Side-chain swaps in a minibinder against FlgB

The target is the flagellar basal body rod protein FlgB from Buchnera aphidicola.

Target sequence: MFVFGFEQQLQMKQEILNLRSLEEELIASNIANVNTKNYKSRHINFTNELNKIKLKNSTKEMFLESKKTSDKHFSFNIQNNMVQPSIYISNSNVDQNGNTVNMNQERMKFVKNSLKYQEEIALLNKEIKNINLVI

Starting binder: DRPLSEDELAQIEVVVALVEEGKFQEELARSIVKKMSPKAKEEALKIVEREGPPEAAEMLRKILEN

Here is the predicted structure of the unmutated complex.
Amino acid sequence: MFVFGFEQQLQMKQEILNLRSLEEELIASNIANVNTKNYKSRHINFTNELNKIKLKNSTKEMFLESKKTSDKHFSFNIQNNMVQPSIYISNSNVDQNGNTVNMNQERMKFVKNSLKYQEEIALLNKEIKNINLVI
Amino acid sequence: DRPLSEDELAQIEVVVALVEEGKFQEELARSIVKKMSPKAKEEALKIVEREGPPEAAEMLRKILEN
């Protein structure tokens, strides 16, 4: 059981980490442009994007159990499994410069995303260690 | 000297955190530093040189040389 699903769990963890990297990039861009005239802050709905990843991986797990299919080893970029996040632009709370960056919000998002990223890495390392103990 | 704005302080805080996380975050730190005021750049470097690991200070100096 654990060995059968391990590759799928690693792929999902990688997709989640990639999503957190994108979130960090958007946060950094918003923070850099806090004083840029007419800049509109860019965001993802992290909860919705995370749910897309989880749903996709649940459907693939059911498919793999009923039909044995293994993708050939491509690079990290497995095209048929990649989630393409939806990035949206905020038009709310426009300041005098036409800028929508909320610096307090971006600071809070940065801290939360960084902590979650470290947590996900620690959990991944623990799972790898547990597999080595079983095998 | 004028006091740093709240926005400048927030940019400094994030840049310091990014350079201390290491080379994976260098491009993100660079993207913020490019938009920072000279005063904020100076303060970020002082903080990292005083309190951070030497490799973080070297990274920030490298970013500032551009």

All structures and outcomes here come from computed predictions, not from measurements.

Variant 1. With D7L and E21L, the starting design is predicted to be a much weaker binder. Its Asp7 rests against target Val34, and its Glu21 lies near the like-charged target Glu24. Removing that repulsion looks reasonable, but the variant has no reliable docking position, and neither leucine can be singled out.

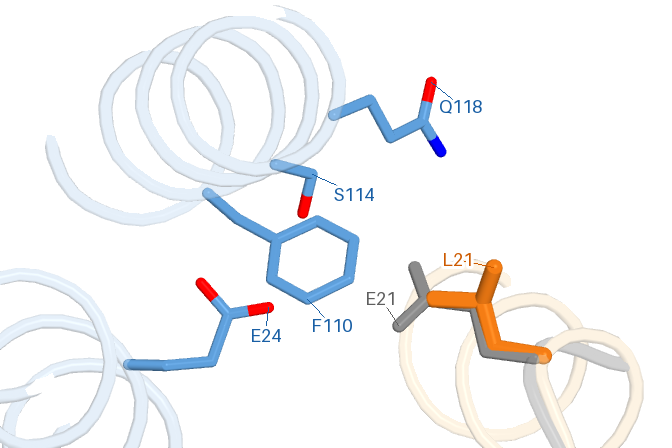
E21L overlaid on the earlier pose near target Glu24 and Phe110, with old side chains gray, new ones orange and target residues blue. In every panel, a dashed line is a polar contact in that particular model; the text counts only contacts that most of the models share.

Variant 2. After S31A and K35F, predicted binding deteriorates sharply. In the binder's second helix, Ser31 grazes target Ala28 and Ala32, while Lys35 lies against Ala32. No convincing complex remains. A rigid ring may fit poorly where the flexible lysine sits, though the swaps are not separated.

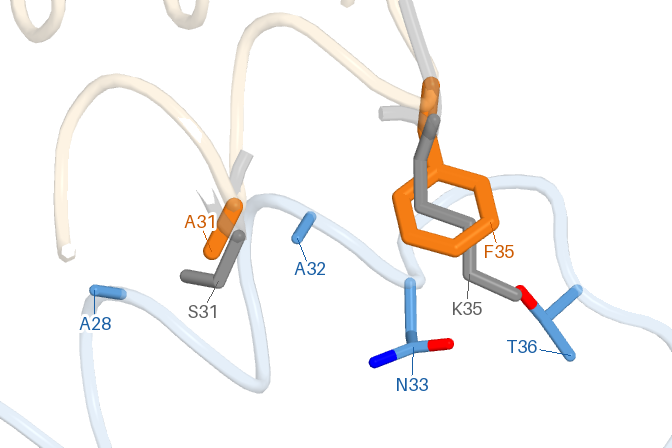
S31A and K35F near target Ala28, Ala32 and Asn33.

Variant 3. S31I makes predicted binding stronger. Where serine only brushes the surface, binder Ile31 settles against target Ala28, although binder Ile32 loses contact with target Ala32. The larger nonpolar side chain probably covers the small alanine more fully. This variant becomes the incumbent.

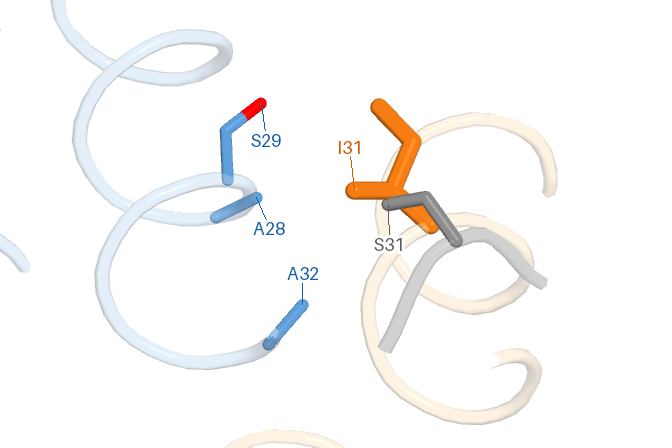
S31I beside target Ala28, Ser29 and Ala32.

Variant 4. The E13V and L28Y swaps severely compromise predicted affinity. Valine cannot keep binder Glu13's salt bridge to target Arg107, and tyrosine adds bulk where binder Leu28 meets target Glu24, Glu25 and Ala28. Either could explain why the model no longer places the binder reliably.

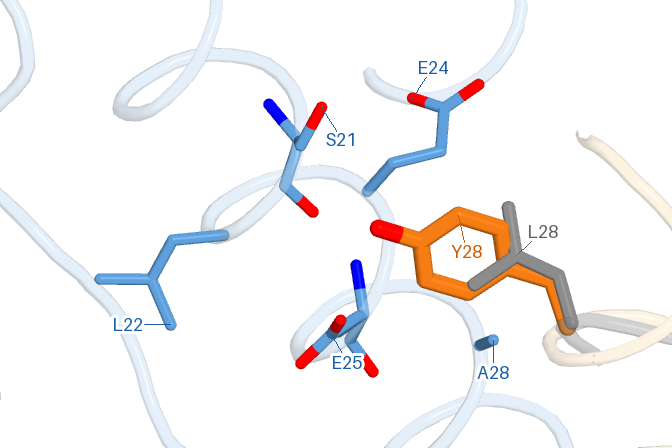
L28Y overlaid on the earlier pose, with target Glu24, Glu25 and Ala28.

Variant 5. Together, Q11Y, V14F, I31W and I32G make the binder bind far worse in the model. In the incumbent, Gln11 hydrogen-bonds to the backbone of target Ile31, and Val14 touches target Ile31 and Phe110. Binder Ile31 and Ile32 both cover target Ala28. The new rings may crowd this area while glycine removes packing, but no trustworthy pose is available to check.

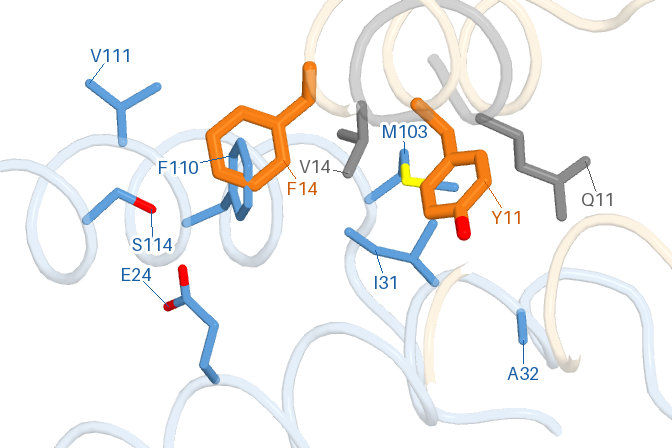
V14F and Q11Y overlaid on the earlier pose, with target Ile31, Met103 and Phe110.

Variant 6. With A17V and E21D, predicted binding goes down. Binder Val17 contacts target Phe110 just as alanine does, while the shorter Asp21 loses glutamate's faint reach to target Ser114 and Gln118. That loss could contribute, as could valine's poorer suitability for a helix.

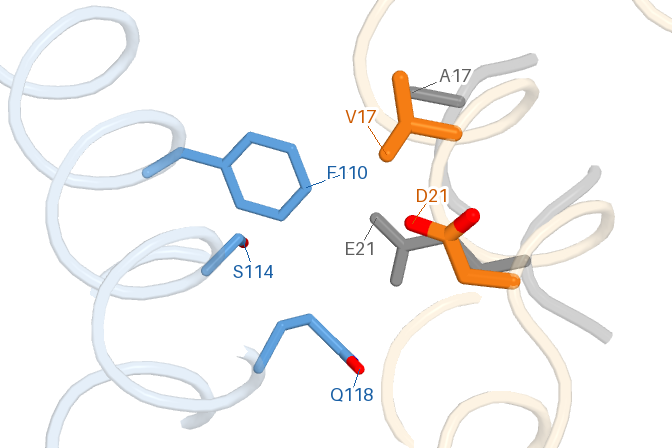
A17V and E21D near target Phe110, Ser114 and Gln118.

Variant 7. E21M gives a weaker predicted binder than the incumbent. Binder Met21 trades light contact with target Ser114 and Gln118 for packing against Phe110. Methionine usually suits an aromatic neighbor, so the contacts do not explain the decline.

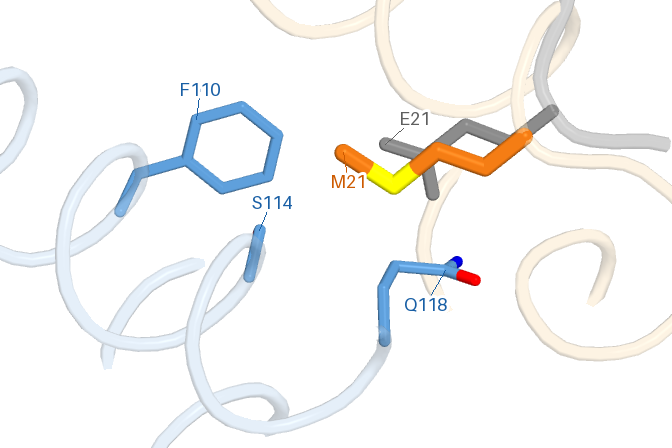
E21M with target Phe110, Ser114 and Gln118.

Variant 8. After A10L, E13R, L28M and I31T, modelled binding deteriorates greatly. Binder Ala10, which sits against target Met103 and Arg107, grows larger, and Glu13's attraction to Arg107 becomes a potential repulsion. The other swaps alter the side chains covering target Ala28. The docking is uncertain, and the causes cannot be separated here.

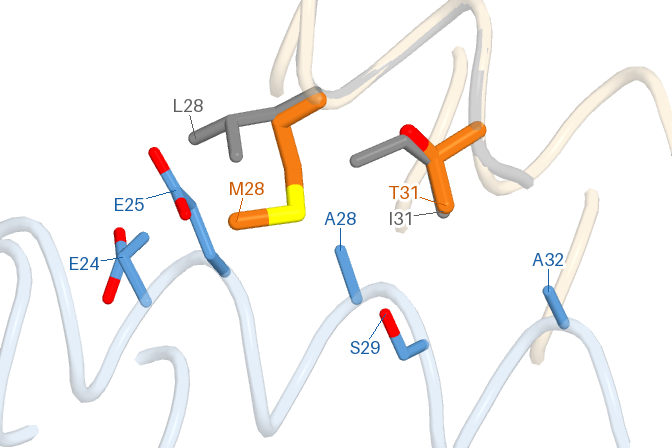
L28M and I31T overlaid on the earlier pose, with target Glu24, Glu25 and Ala28.

Variant 9. A10L alone makes predicted binding much weaker. The binder again lacks a dependable pose, so this swap could by itself account for the previous result. Alanine already touches target Met103 and Arg107, which suggests that leucine has too little room.

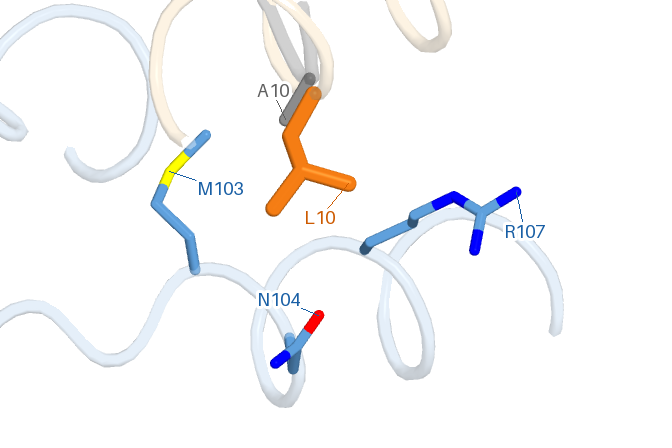
A10L near target Met103, Asn104 and Arg107.

Variant 10. The Q11F, E13N, L18D and K35Q swaps heavily compromise predicted affinity. They remove the binder side chains that hydrogen-bond to target Ile31 and pair with Arg107, put a charge where Leu18 meets target Phe110, and shorten the residue over target Ala32. No clear binding mode survives, and any of these changes may contribute.

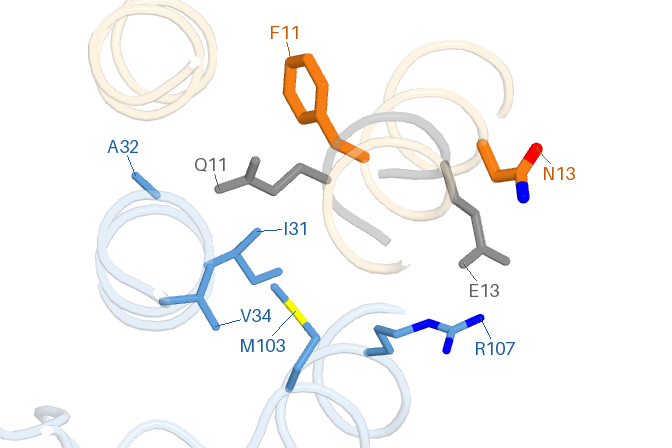
Q11F and E13N overlaid on the earlier pose, with target Ile31, Val34 and Arg107.

Variant 11. L18I and I32L make the binder bind much worse in the prediction. Binder Leu18 lies on target Phe110, and binder Ile32 on target Ala28 and Ile31. Both swaps preserve size and hydrophobicity, yet the complex becomes unreliable. Side-chain branching seems to matter at one or both positions.

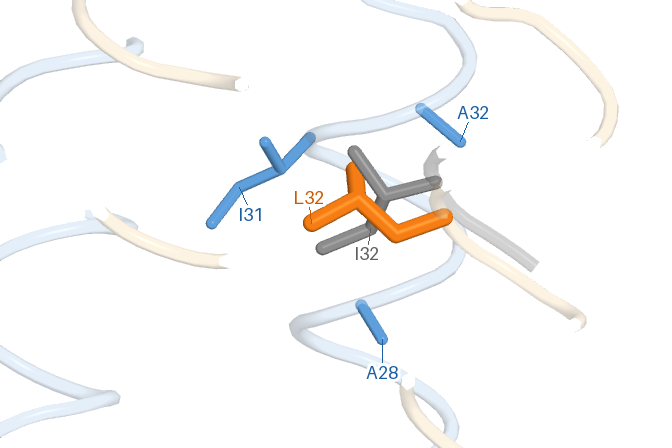
I32L beside target Ala28, Ile31 and Ala32.

Variant 12. With A10G and E21M, predicted binding goes up. Binder Gly10 only skims target Met103 and Arg107, Met21 lies against target Phe110, and Gln11 gains packing on target Ile31 and Val34. Since E21M alone scores below the same incumbent, glycine makes the difference in this pairing. It may let the first helix settle closer, consistent with the result for leucine. Both swaps enter the incumbent.

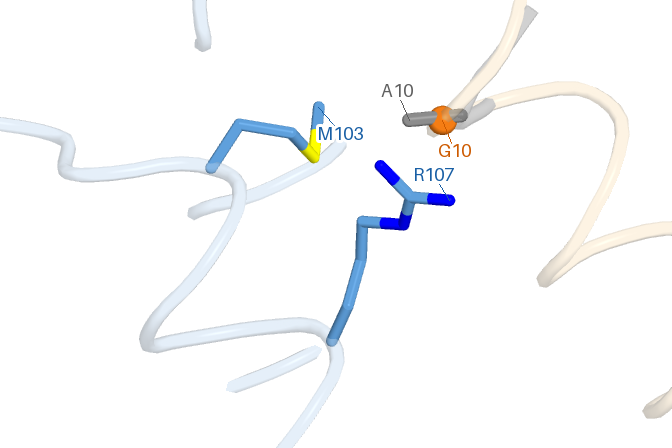
A10G next to target Met103 and Arg107.

Variant 13. With Q11W and I32D, the incumbent is predicted to become a far weaker binder. Tryptophan replaces the glutamine that bonds to target Ile31's backbone and touches Val34. Aspartate brings a charge to the nonpolar patch of target Ala28, Ile31 and Ala32. Both are plausible reasons for the lack of a credible pose.

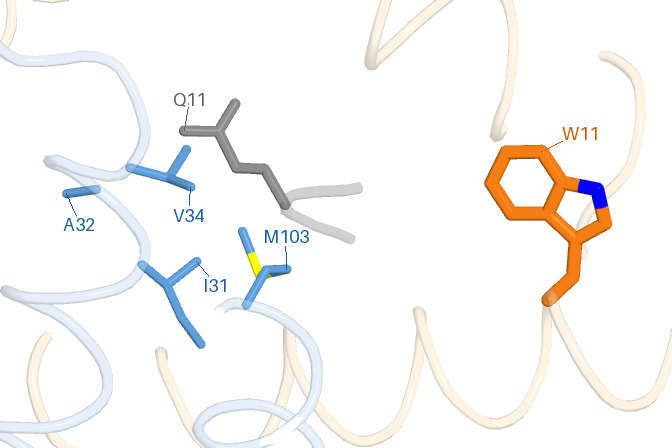
Q11W overlaid on the earlier pose, with target Ile31, Ala32 and Val34.

Variant 14. After L9K, E20N, E27R and L28Q, predicted binding improves. Binder Arg27 forms a salt bridge with target Glu25, where glutamate had no stable contact. Binder Gln28 keeps only Glu24 of leucine's target partners, and positions 9 and 20 stay off the interface. Elsewhere, binder Leu18 reaches target Glu24, binder Ile31 reaches Ser29, Met21 shifts from Phe110 to Ser114, and Gln11 leaves Val34. A better charge match to the acidic patch is a likely explanation, but no swap is isolated. All are carried forward.

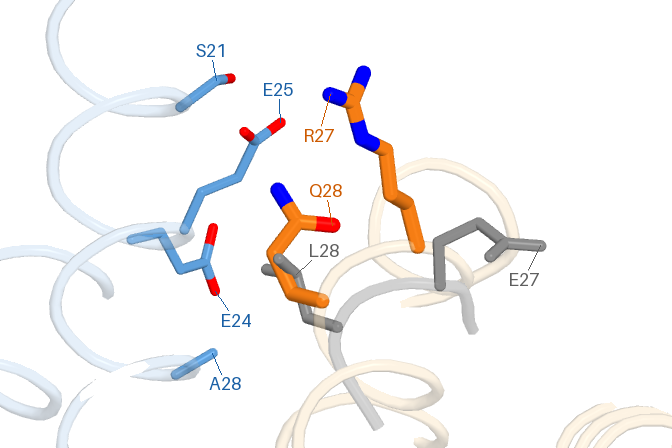
E27R and L28Q facing target Glu24, Glu25 and Ala28.

Variant 15. G10R, Q11S, E13D and I32L make predicted binding much weaker. Arginine brings bulk and like charge beside target Arg107. Serine and aspartate shorten the binder's links to target Ile31 and Arg107, and leucine reshapes the contact with target Ala28 and Ile31. With no settled pose, their separate effects are unknown.

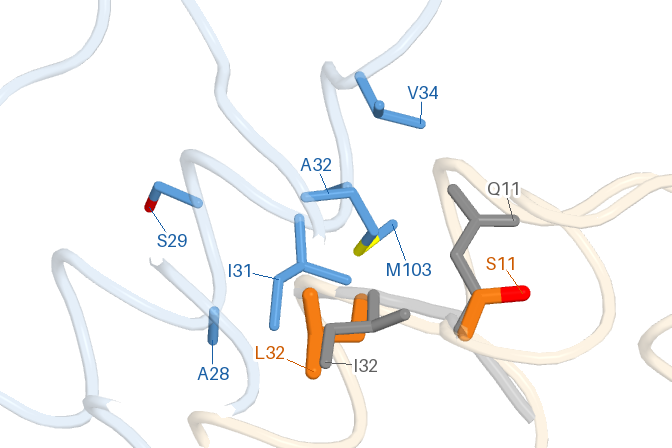
I32L and Q11S overlaid on the earlier pose, with target Ala28, Ile31 and Val34.

Variant 16. The D1S and F24P swaps leave predicted affinity about the same. Both are in binder loops. Position 1 has no lasting target contact, and proline gives up only Phe24's slight touch on target Tyr117, which appears dispensable. The incumbent stays.

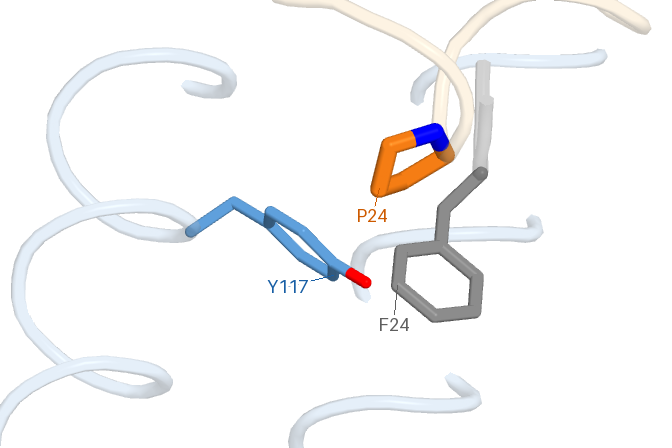
F24P near target Tyr117.

Variant 17. S5T and V48A make the binder bind about as well in the model. Neither position, in a binder loop and the third helix respectively, steadily touches the target before or after. These swaps are not kept.

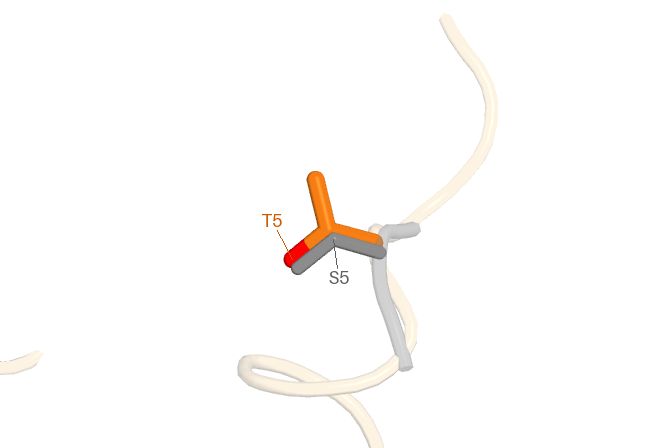
S5T, with no target residue close enough to draw.

Variant 18. With D7E and A17L, predicted binding goes down steeply. Binder Glu7 keeps target Val34 and adds Asn35, while Leu17 stays on target Phe110. Binder Gln11 gains target Val34 and Gln28 gains Ala28, but Leu18 loses Glu24. These contacts do not explain so large a drop. Both variants that enlarge Ala17 fare worse, hinting at limited room, though each carries another swap.

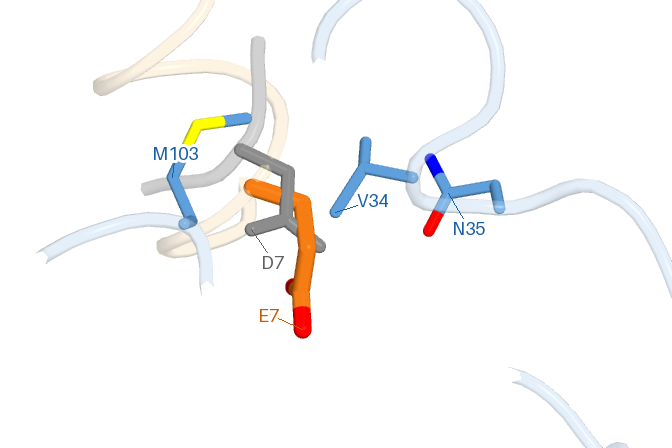
D7E beside target Val34, Asn35 and Met103.

The best design is variant 14, carrying L9K, A10G, E20N, E21M, E27R, L28Q and S31I. It has a confidently modelled interface and is predicted to bind far better than the start.

Final binder: DRPLSEDEKGQIEVVVALVNMGKFQERQARIIVKKMSPKAKEEALKIVEREGPPEAAEMLRKILEN

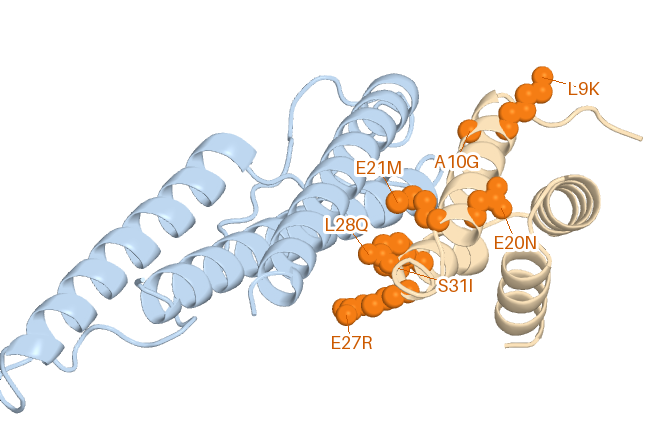
The final complex, with the target pale blue, the binder pale orange and side chains that differ from the start as orange spheres.

The predictions favor close nonpolar packing flanked by matched charges. On the binder's first helix, Val14, Ala17 and Leu18 cover target Phe110, with Val14 also meeting target Ile31. Gln11 supplies a hydrogen bond to that isoleucine's backbone, Glu13 pairs with target Arg107, and Asp7 rests on target Val34. Position 10 favors a very small residue, while Met21, which touches target Ser114, is supported only in designs that also have Gly10.

On the second helix, the predictions favor isoleucines at 31 and 32 over target Ala28, and a positive Arg27 with a neutral, polar Gln28 facing target Glu25 and Glu24. Binder Lys35 lies on target Ala32 and hydrogen-bonds to Asn33 in the final model.

The clearest thing to avoid is bulk at binder position 10. The predictions also disfavor variants that replace Gln11, Glu13 or Ile32, enlarge Ala17, put charges on the nonpolar patches or add aromatic rings to the interface, although those changes are tested only in combination.